# A nanobody interface on a Bacteroidales SRPBCC protein

The target was an SRPBCC family protein from a Bacteroidales bacterium, possibly a single domain of it.

Target sequence: MAKVESKEVEINSSAEKIFNFLSDFTNFSLLIPDKVENWKATKEKCSFKVTGLTDFGMEISNKTPFTSIVIVNDKDISSPFPFTFNWEFDSINDSKTKVRSFFNLDINPMMSMMVKKPLQNFMDVLVDKLKEKMENNY

The site combined a methionine-rich helix with neighboring loops and strands. The binder was a 118-residue nanobody.

Starting sequence: QVQLVQSGGGLVQAGGSLRLSCAASVRVLSLNYIGWYRQAPGKQRELVADIFNDGGTYYADSGKGRFTISRDNAKNTVYLQMNRLKPEDTAVYYCHAFLEAAPLPFAWGQGTQVTVSS

Structure prediction before any mutation:
């Protein structure tokens, strides 16, 4: 199991607001990079295609208010490998939260070396976009 | 598009052996790796073993020392020999492959049930 972490960001918003925003995949469209095609979401599931790759599906597996969200491969959509995608929130105070995300990948260690940097860059963009959204529109 | 066709599997008593087969529609050496995942009821798929195009192998701890992955390049087929099977090895076993080139195309086999009775 390989772990790929985002940078940690401080967001001027409460852990509750951030948790509630990320608990609904229909809100994720506000974070999605332009390379993602065919985005579809319900509250707890999403599917999409990254240009040049196959379809991906994700679903929320566990939520711990207002500290963590665990997302897993959607059981109905083929994916390139087993993973979890995790959000963690550390409340600093009622108006400021530390946020980070990480993937756990269940792939061969040599393959994980090839995907770590692109995946880390992707997650760093996600946490930056989340910060912008929470501070400007929520 | 790479197709993976699985055979083998079935019911076996604890302590027994099974061999799983996975035939690829392309030359197996053109794949970055090919191997096996498994999924028990109510659990996520987990890596079991794989073999790289250079012949290097990787084994997850769950089957290390009991499972052996091998490749027959002439037949474009990969085998998983599973010995000393335990009831906790009961799962659907999936053949899996990545191509060497980016973007990361992948393939899954159709799945093969392995059931180990106590």
């Amino acid at each position: 199991m390989a772990k790929v972490e985002s940078k940690e960001v401080e967001i001027n918003s409460s852990a509750e607001k951030i948790f509630n925003f990320l608990s609904d995949f229909t809100n994720f469209s506000l974070l999605i990079p332009d390379k993602v095609e065919n985005w579809k979401a319900t509250k707890e599931k999403c599917s999409f295609k990254v240009t040049g790759l196959t379809d991906f599906g994700m679903e929320i597996s566990n939520k711990t208010p207002f500290t963590s969200i665990v997302i897993v491969n959607d059981k109905d959509i083929s994916s390139p490998f087993p993973f979890t995608f995790n959000w963690e929130f550390d409340s600093i105070n009622d108006s400021k939260t530390k946020v980070r995300s990480f993937f756990n990948l269940d792939i061969n260690p040599m393959m994980s070396m090839m995907v770590k940097k692109p995946l880390q860059n992707f997650m760093d963009v996600l946490v930056d976009k989340l910060k912008e959204k929470m501070e400007n529109n929520y | 598009q790479v197709q993976l066709v699985q055979s083998g599997g079935g019911l076996v008593q604890a302590g027994g052996s099974l061999r799983l087969s996975c035939a690829a529609s392309v030359r197996v050496l053109s794949l970055n790796y090919i191997g096996w995942y498994r999924q028990a009821p109510g659990k996520q798929r987990e890596l079991v073993a794989d073999i790289f195009n250079d012949g290097g192998t990787y084994y997850a701890d769950s089957g290390k020392g009991r499972f052996t992955i091998s490749r027959d390049n002439a037949k474009n087929t990969v085998y998983l020999q599973m010995n000393r099977l335990k009831p906790e090895d009961t799962a659907v076993y999936y053949c899996h492959a990545f191509l060497e080139a980016a973007p990361l195309p992948f393939a899954w086999g159709q799945g093969t049930q392995v059931t180990v009775s106590s």

All structures and binding effects here were model predictions, and experiments might disagree. Numbering ran sequentially along each chain, without an antibody scheme. Every mutation was in the binder, and each candidate was built from and compared with the current lead, initially the starting design.

## CDR2 and the edge of the helix

The first candidate paired Asp50 to Gln with Phe52 to Trp. Asp50 had hydrogen-bonded to target Asn108, and Phe52 had rested against target Met110. The predicted effect was strongly negative. No reliable pose emerged, perhaps because the larger side chains crowded this edge.

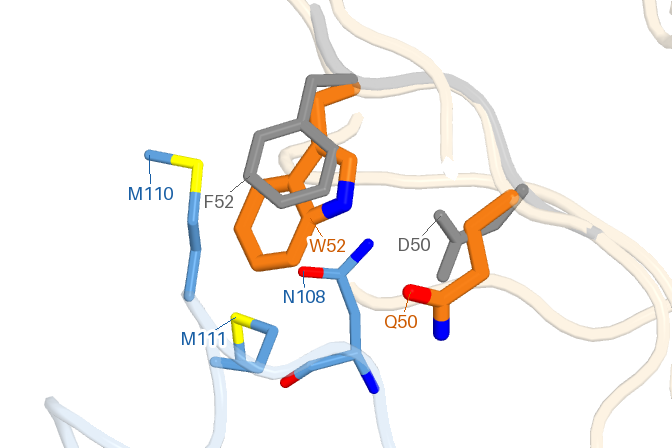
Asp50 to Gln and Phe52 to Trp, overlaid on the earlier pose near target Asn108, Met110 and Met111, with old side chains gray, new ones orange and target residues blue. These views use one predicted model apiece and draw its polar contacts as dashes; some don't hold up in repeat predictions, and the text doesn't count them.

Gly56 to Glu added a side chain where there had been no steady target contact. This candidate ranked lower. The glutamate only grazed target Met110, plausibly bringing charge near a nonpolar surface for little return.

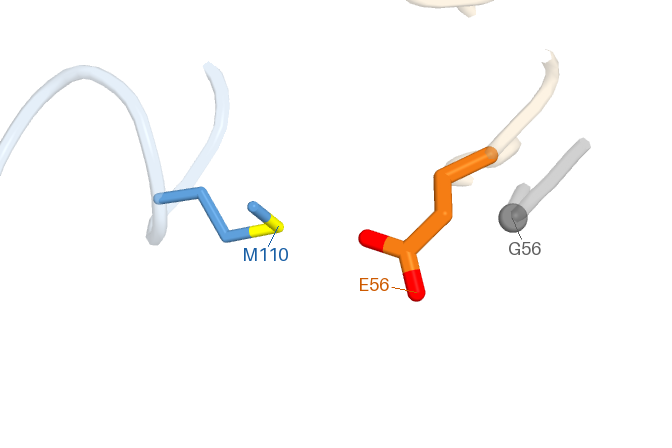
Gly56 to Glu beside target Met110.

## The CDR2 and CDR3 contact surfaces

Phe52 to Tyr, Tyr58 to Lys, His96 to Asp and Pro103 to Val came together. On the target, Phe52 had touched Met110, Tyr58 had covered Asn108 and Pro109, His96 had hydrogen-bonded to the Pro80 backbone, and Pro103 had met Leu53. The set was predicted to destabilize the complex severely. Without a dependable pose, no single cause could be identified.

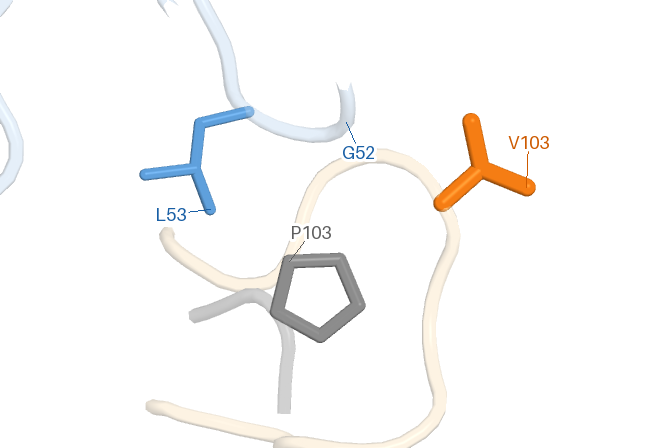
Pro103 to Val, overlaid on the earlier pose near target Gly52 and Leu53.

Pro103 to Tyr, alone, replaced the ring lying against target Leu53. The ranking was essentially unchanged. Tyrosine barely reached that leucine, while binder Leu47 gained contact with target Asn108. Proline therefore seemed dispensable here.

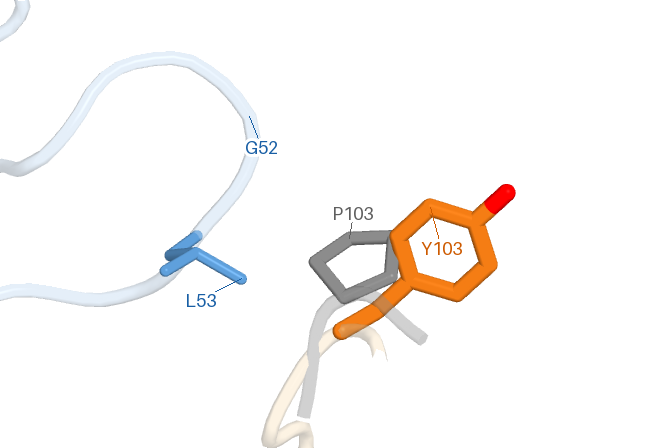
Pro103 to Tyr near target Gly52 and Leu53.

Asp50 to Asn removed the charge facing target Asn108, and Phe106 to Trp enlarged a ring lying across target Thr54, Ser78, Ser79 and Pro80. The pair ranked far lower and could not be placed reliably. A weakened hydrogen bond or an oversized ring could have been responsible.

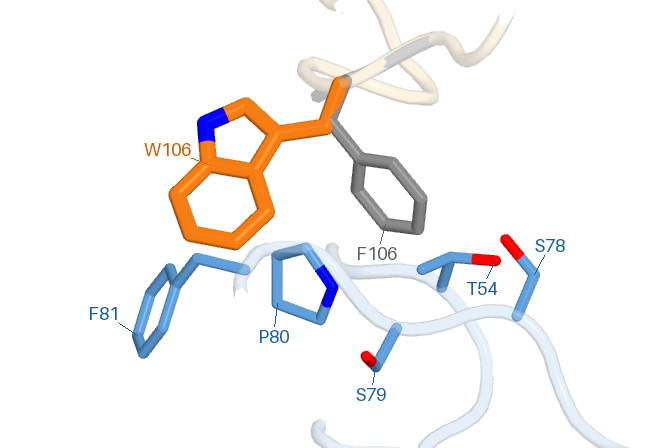
Phe106 to Trp, overlaid on the earlier pose near target Thr54 and Ser78 through Phe81.

The next candidate combined Asn53 to Gly, Glu100 to Pro, Ala101 to Ser and Leu104 to Ala. Of the old residues, only Leu104 had any steady contact, brushing target Leu53. The predicted effect was positive, and this became the current lead. Pro100 now packed against target Met114, while the other new residues made no lasting contact. Proline may have suited the nonpolar helix and stiffened CDR3, though its contribution was not isolated.

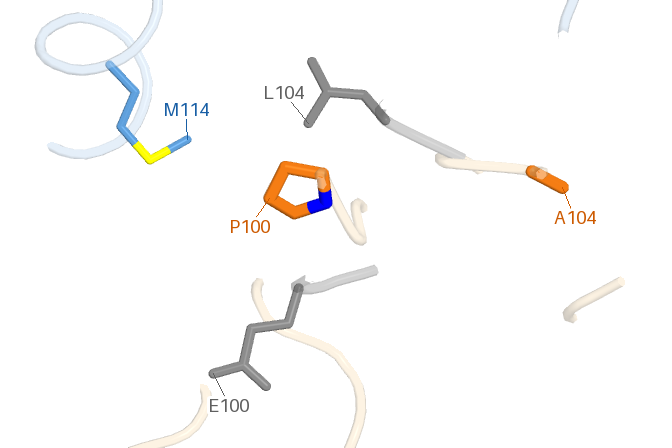
Glu100 to Pro and Leu104 to Ala near target Met114, with the old binder laid onto the new pose.

## Aromatic residues around the helix

Tyr58 to Ile and Phe98 to Ile replaced rings that had touched target Asn108 and Pro109, and target Phe81 and Met111, respectively. Together they were predicted to destabilize the complex greatly. The pose became uncertain, possibly because branched side chains could not cover the same surfaces.

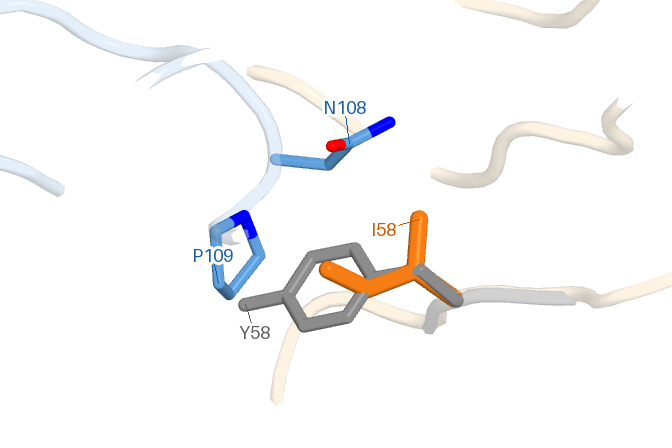
Tyr58 to Ile, overlaid on the earlier pose near target Asn108 and Pro109.

Tyr33 to Phe removed the hydroxyl from a CDR1 ring resting on target Met111. It ranked higher and became the current lead. The phenylalanine reached target Asn108 and Met110 as well as Met111, suggesting that a wholly nonpolar ring settled more easily among the methionines.

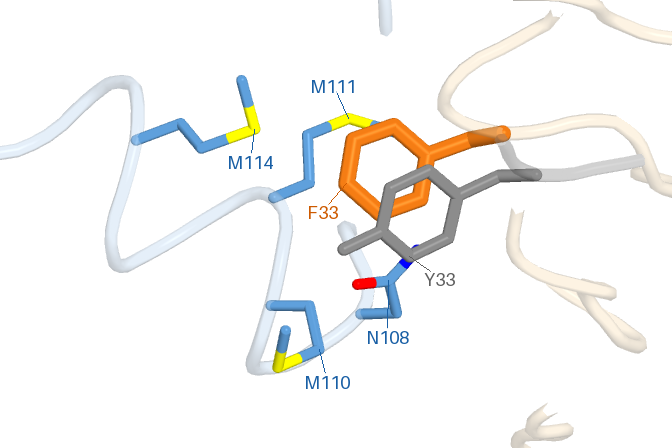
Tyr33 to Phe among target Asn108, Met110, Met111 and Met114.

Asn32 to Pro, Asp50 to Leu and Phe98 to Ser followed. On the target, Asn32 had grazed Met114, Asp50 had bonded to Asn108, and Phe98 had leaned on Met111. The predicted effect was sharply negative, with no trustworthy pose. Leucine could not keep the hydrogen bond and serine offered little packing surface, so either might have contributed.

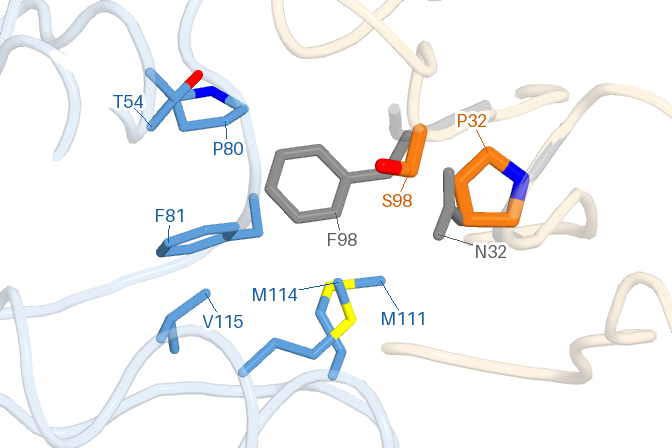
Phe98 to Ser and Asn32 to Pro, overlaid on the earlier pose near target Pro80, Phe81, Met111 and Met114.

Phe33 to Tyr restored the hydroxyl beside target Asn108, Met110 and Met111, while Tyr58 to Ile removed the ring over target Asn108 and Pro109. This candidate ranked much lower and lacked a settled pose. Because earlier designs had docked with Tyr33, Ile58 was the likelier main cause.

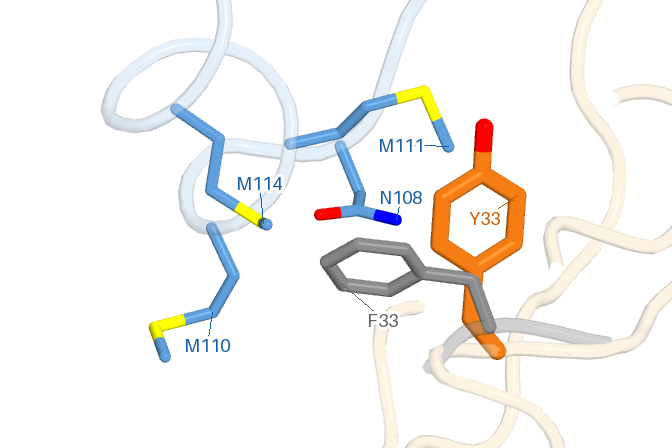
Phe33 to Tyr, overlaid on the earlier pose near target Asn108, Met110, Met111 and Met114.

## The rim of the interface

Gly53 to Asn, Gly56 to Glu and Ala104 to Glu changed positions with no steady target contact. The combination was predicted to stabilize the complex and became the current lead. Glu104 hydrogen-bonded to target Thr54, while Asn53 and Glu56 stayed clear of the target. That bond was a plausible source of the gain, since Glu56 alone had ranked lower in the starting design.

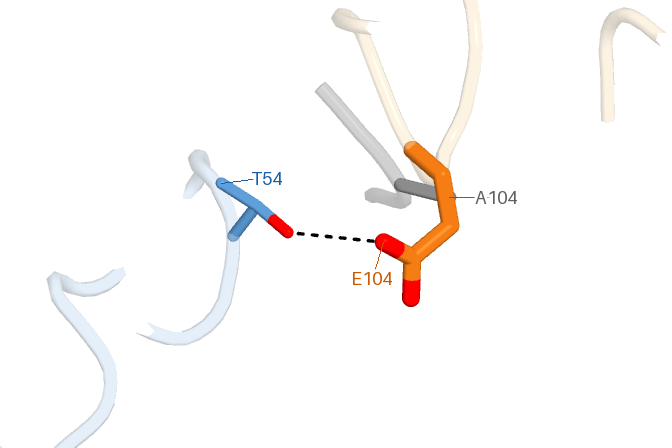
Ala104 to Glu beside target Thr54.

Leu99 to Asp changed a residue with no regular target contact, and Pro105 to Lys replaced one lying against target Leu53. The pair ranked higher and was carried forward as the current lead. Asp99 just brushed target Met114, and Lys105 made no steady contact. Elsewhere, binder Phe33 gained target Met114, and binder Phe98 exchanged that methionine for target Leu53 and Pro80. Binder Arg45 lost target Pro82, and binder Phe106 lost target Phe81. Any benefit was probably indirect, through a rearranged CDR3.

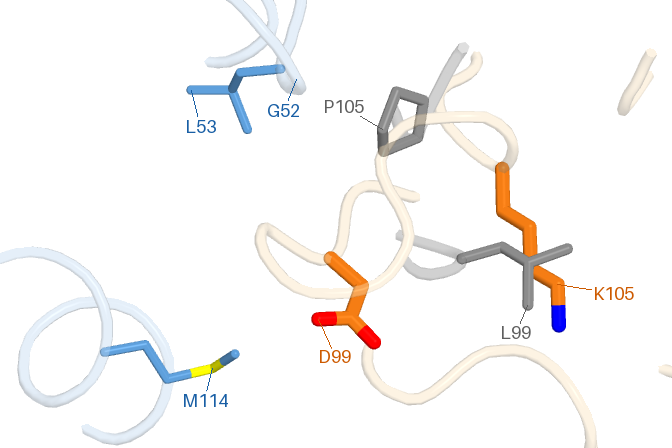
Pro105 to Lys and Leu99 to Asp near target Gly52, Leu53 and Met114.

## The helix face and its flanking loops

Phe33 to Met replaced the ring spanning target Asn108, Met110, Met111 and Met114. The predicted effect was negative. Methionine kept only target Met111. Binder Gln44 lost target Val72 and Asn73, and binder Asp50 lost its packing against target Asn108, although binder Arg45 regained target Pro82. A flexible chain apparently covered this patch less well than a flat, nonpolar ring.

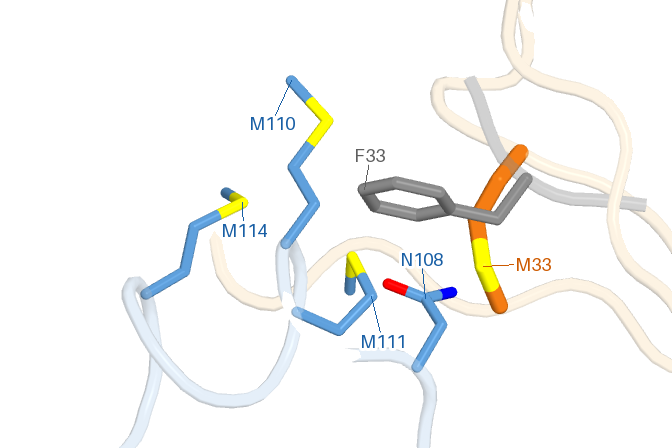
Phe33 to Met among target Asn108, Met110, Met111 and Met114.

Asp50 to Glu lengthened the partner of target Asn108, and Phe98 to Tyr added a hydroxyl amid target Leu53, Pro80, Phe81 and Met111. The candidate ranked far lower. Glu50 kept the hydrogen bond, but the pose shifted and Tyr98 touched only target Met111 and Met114. Binder Phe33 lost target Met114, as did binder Pro100, which also lost target Met111. Either the extra length or the hydroxyl may have displaced the nanobody.

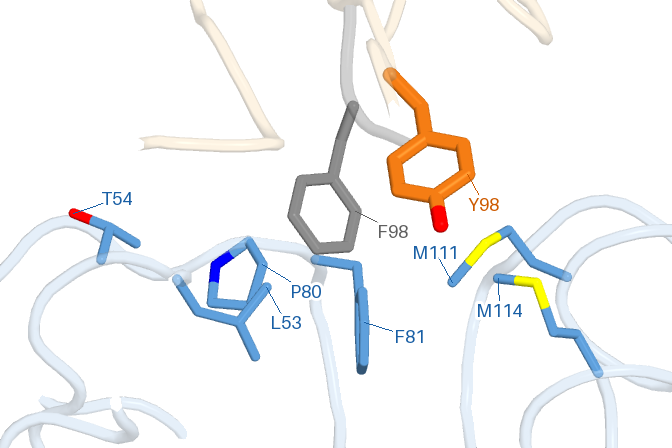
Phe98 to Tyr near target Leu53, Pro80, Phe81, Met111 and Met114.

Asp50 to Phe and Pro103 to Asp altered the residues facing target Asn108 and Leu53, respectively. They were predicted to destabilize the complex heavily, and no credible pose remained. Likely liabilities were a lost hydrogen bond and a charge beside leucine.

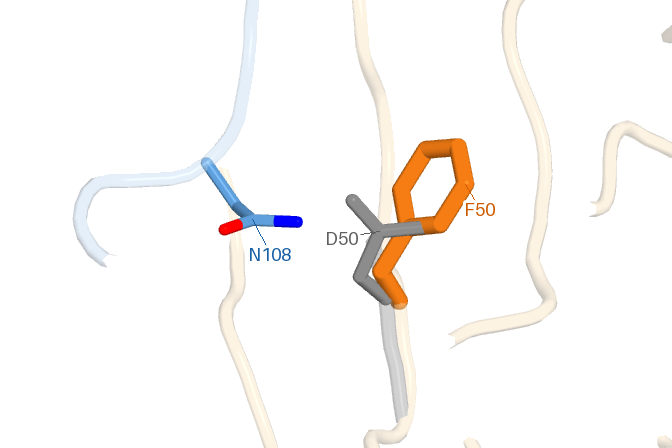
Asp50 to Phe, overlaid on the earlier pose near target Asn108.

Another candidate carried Asp50 to Leu, Pro100 to Gln, Pro103 to Ile and Phe106 to Ile. On the target, Asp50 had bonded to Asn108, Pro100 had touched Met111, Met114 and Val115, Pro103 had met Leu53, and Phe106 had covered Thr54 and Ser78 through Pro80. The predicted effect was strongly negative. No pose was reliable, perhaps because polar and packing contacts were disturbed at once.

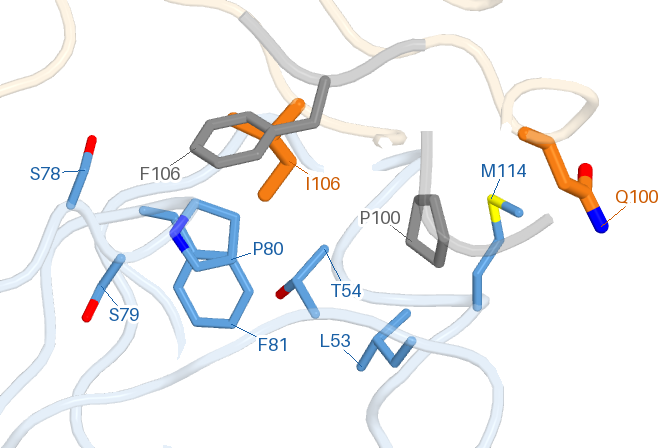
Pro100 to Gln and Phe106 to Ile, overlaid on the earlier pose near target Thr54, Ser78 through Phe81, and Met114.

## The complex as a whole

The best design was the lead that introduced Asp99 and Lys105. It also carried Phe33, Glu56, Pro100, Ser101 and Glu104, ranked far higher than the start, and had a confidently predicted interface.

Final sequence: QVQLVQSGGGLVQAGGSLRLSCAASVRVLSLNFIGWYRQAPGKQRELVADIFNDGETYYADSGKGRFTISRDNAKNTVYLQMNRLKPEDTAVYYCHAFDPSAPEKFAWGQGTQVTVSS

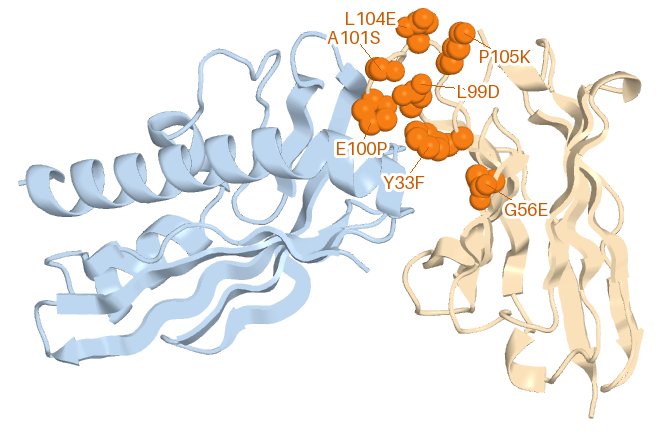
The whole final complex, with the target pale blue, the binder pale orange and side chains differing from the start as orange spheres.

The predictions favored nonpolar rings against the target's methionine-rich helix: binder Phe33, Phe52, Phe98 and Pro100. Phe33 had the clearest support, outranking both tyrosine and methionine. Binder Tyr58 covered target Asn108 and Pro109, while binder Phe98 and Phe106 covered the loop around target Pro80.

Hydrogen bonds framed this packing. Binder Asp50, a short acidic side chain, engaged target Asn108. Binder His96 and Trp108 bonded to the backbone of target Pro80 and Ser79, respectively. Binder Tyr37 and Leu47 bonded to target Asp106, and binder Gln44 to target Asn73 and Phe83.

The predictions argued against replacing binder Asp50 or altering the rings at binder positions 52, 58, 98 and 106, although those mutations were only tested in combinations. Charged residues were better accommodated at the rim, at binder positions 99, 104 and 105.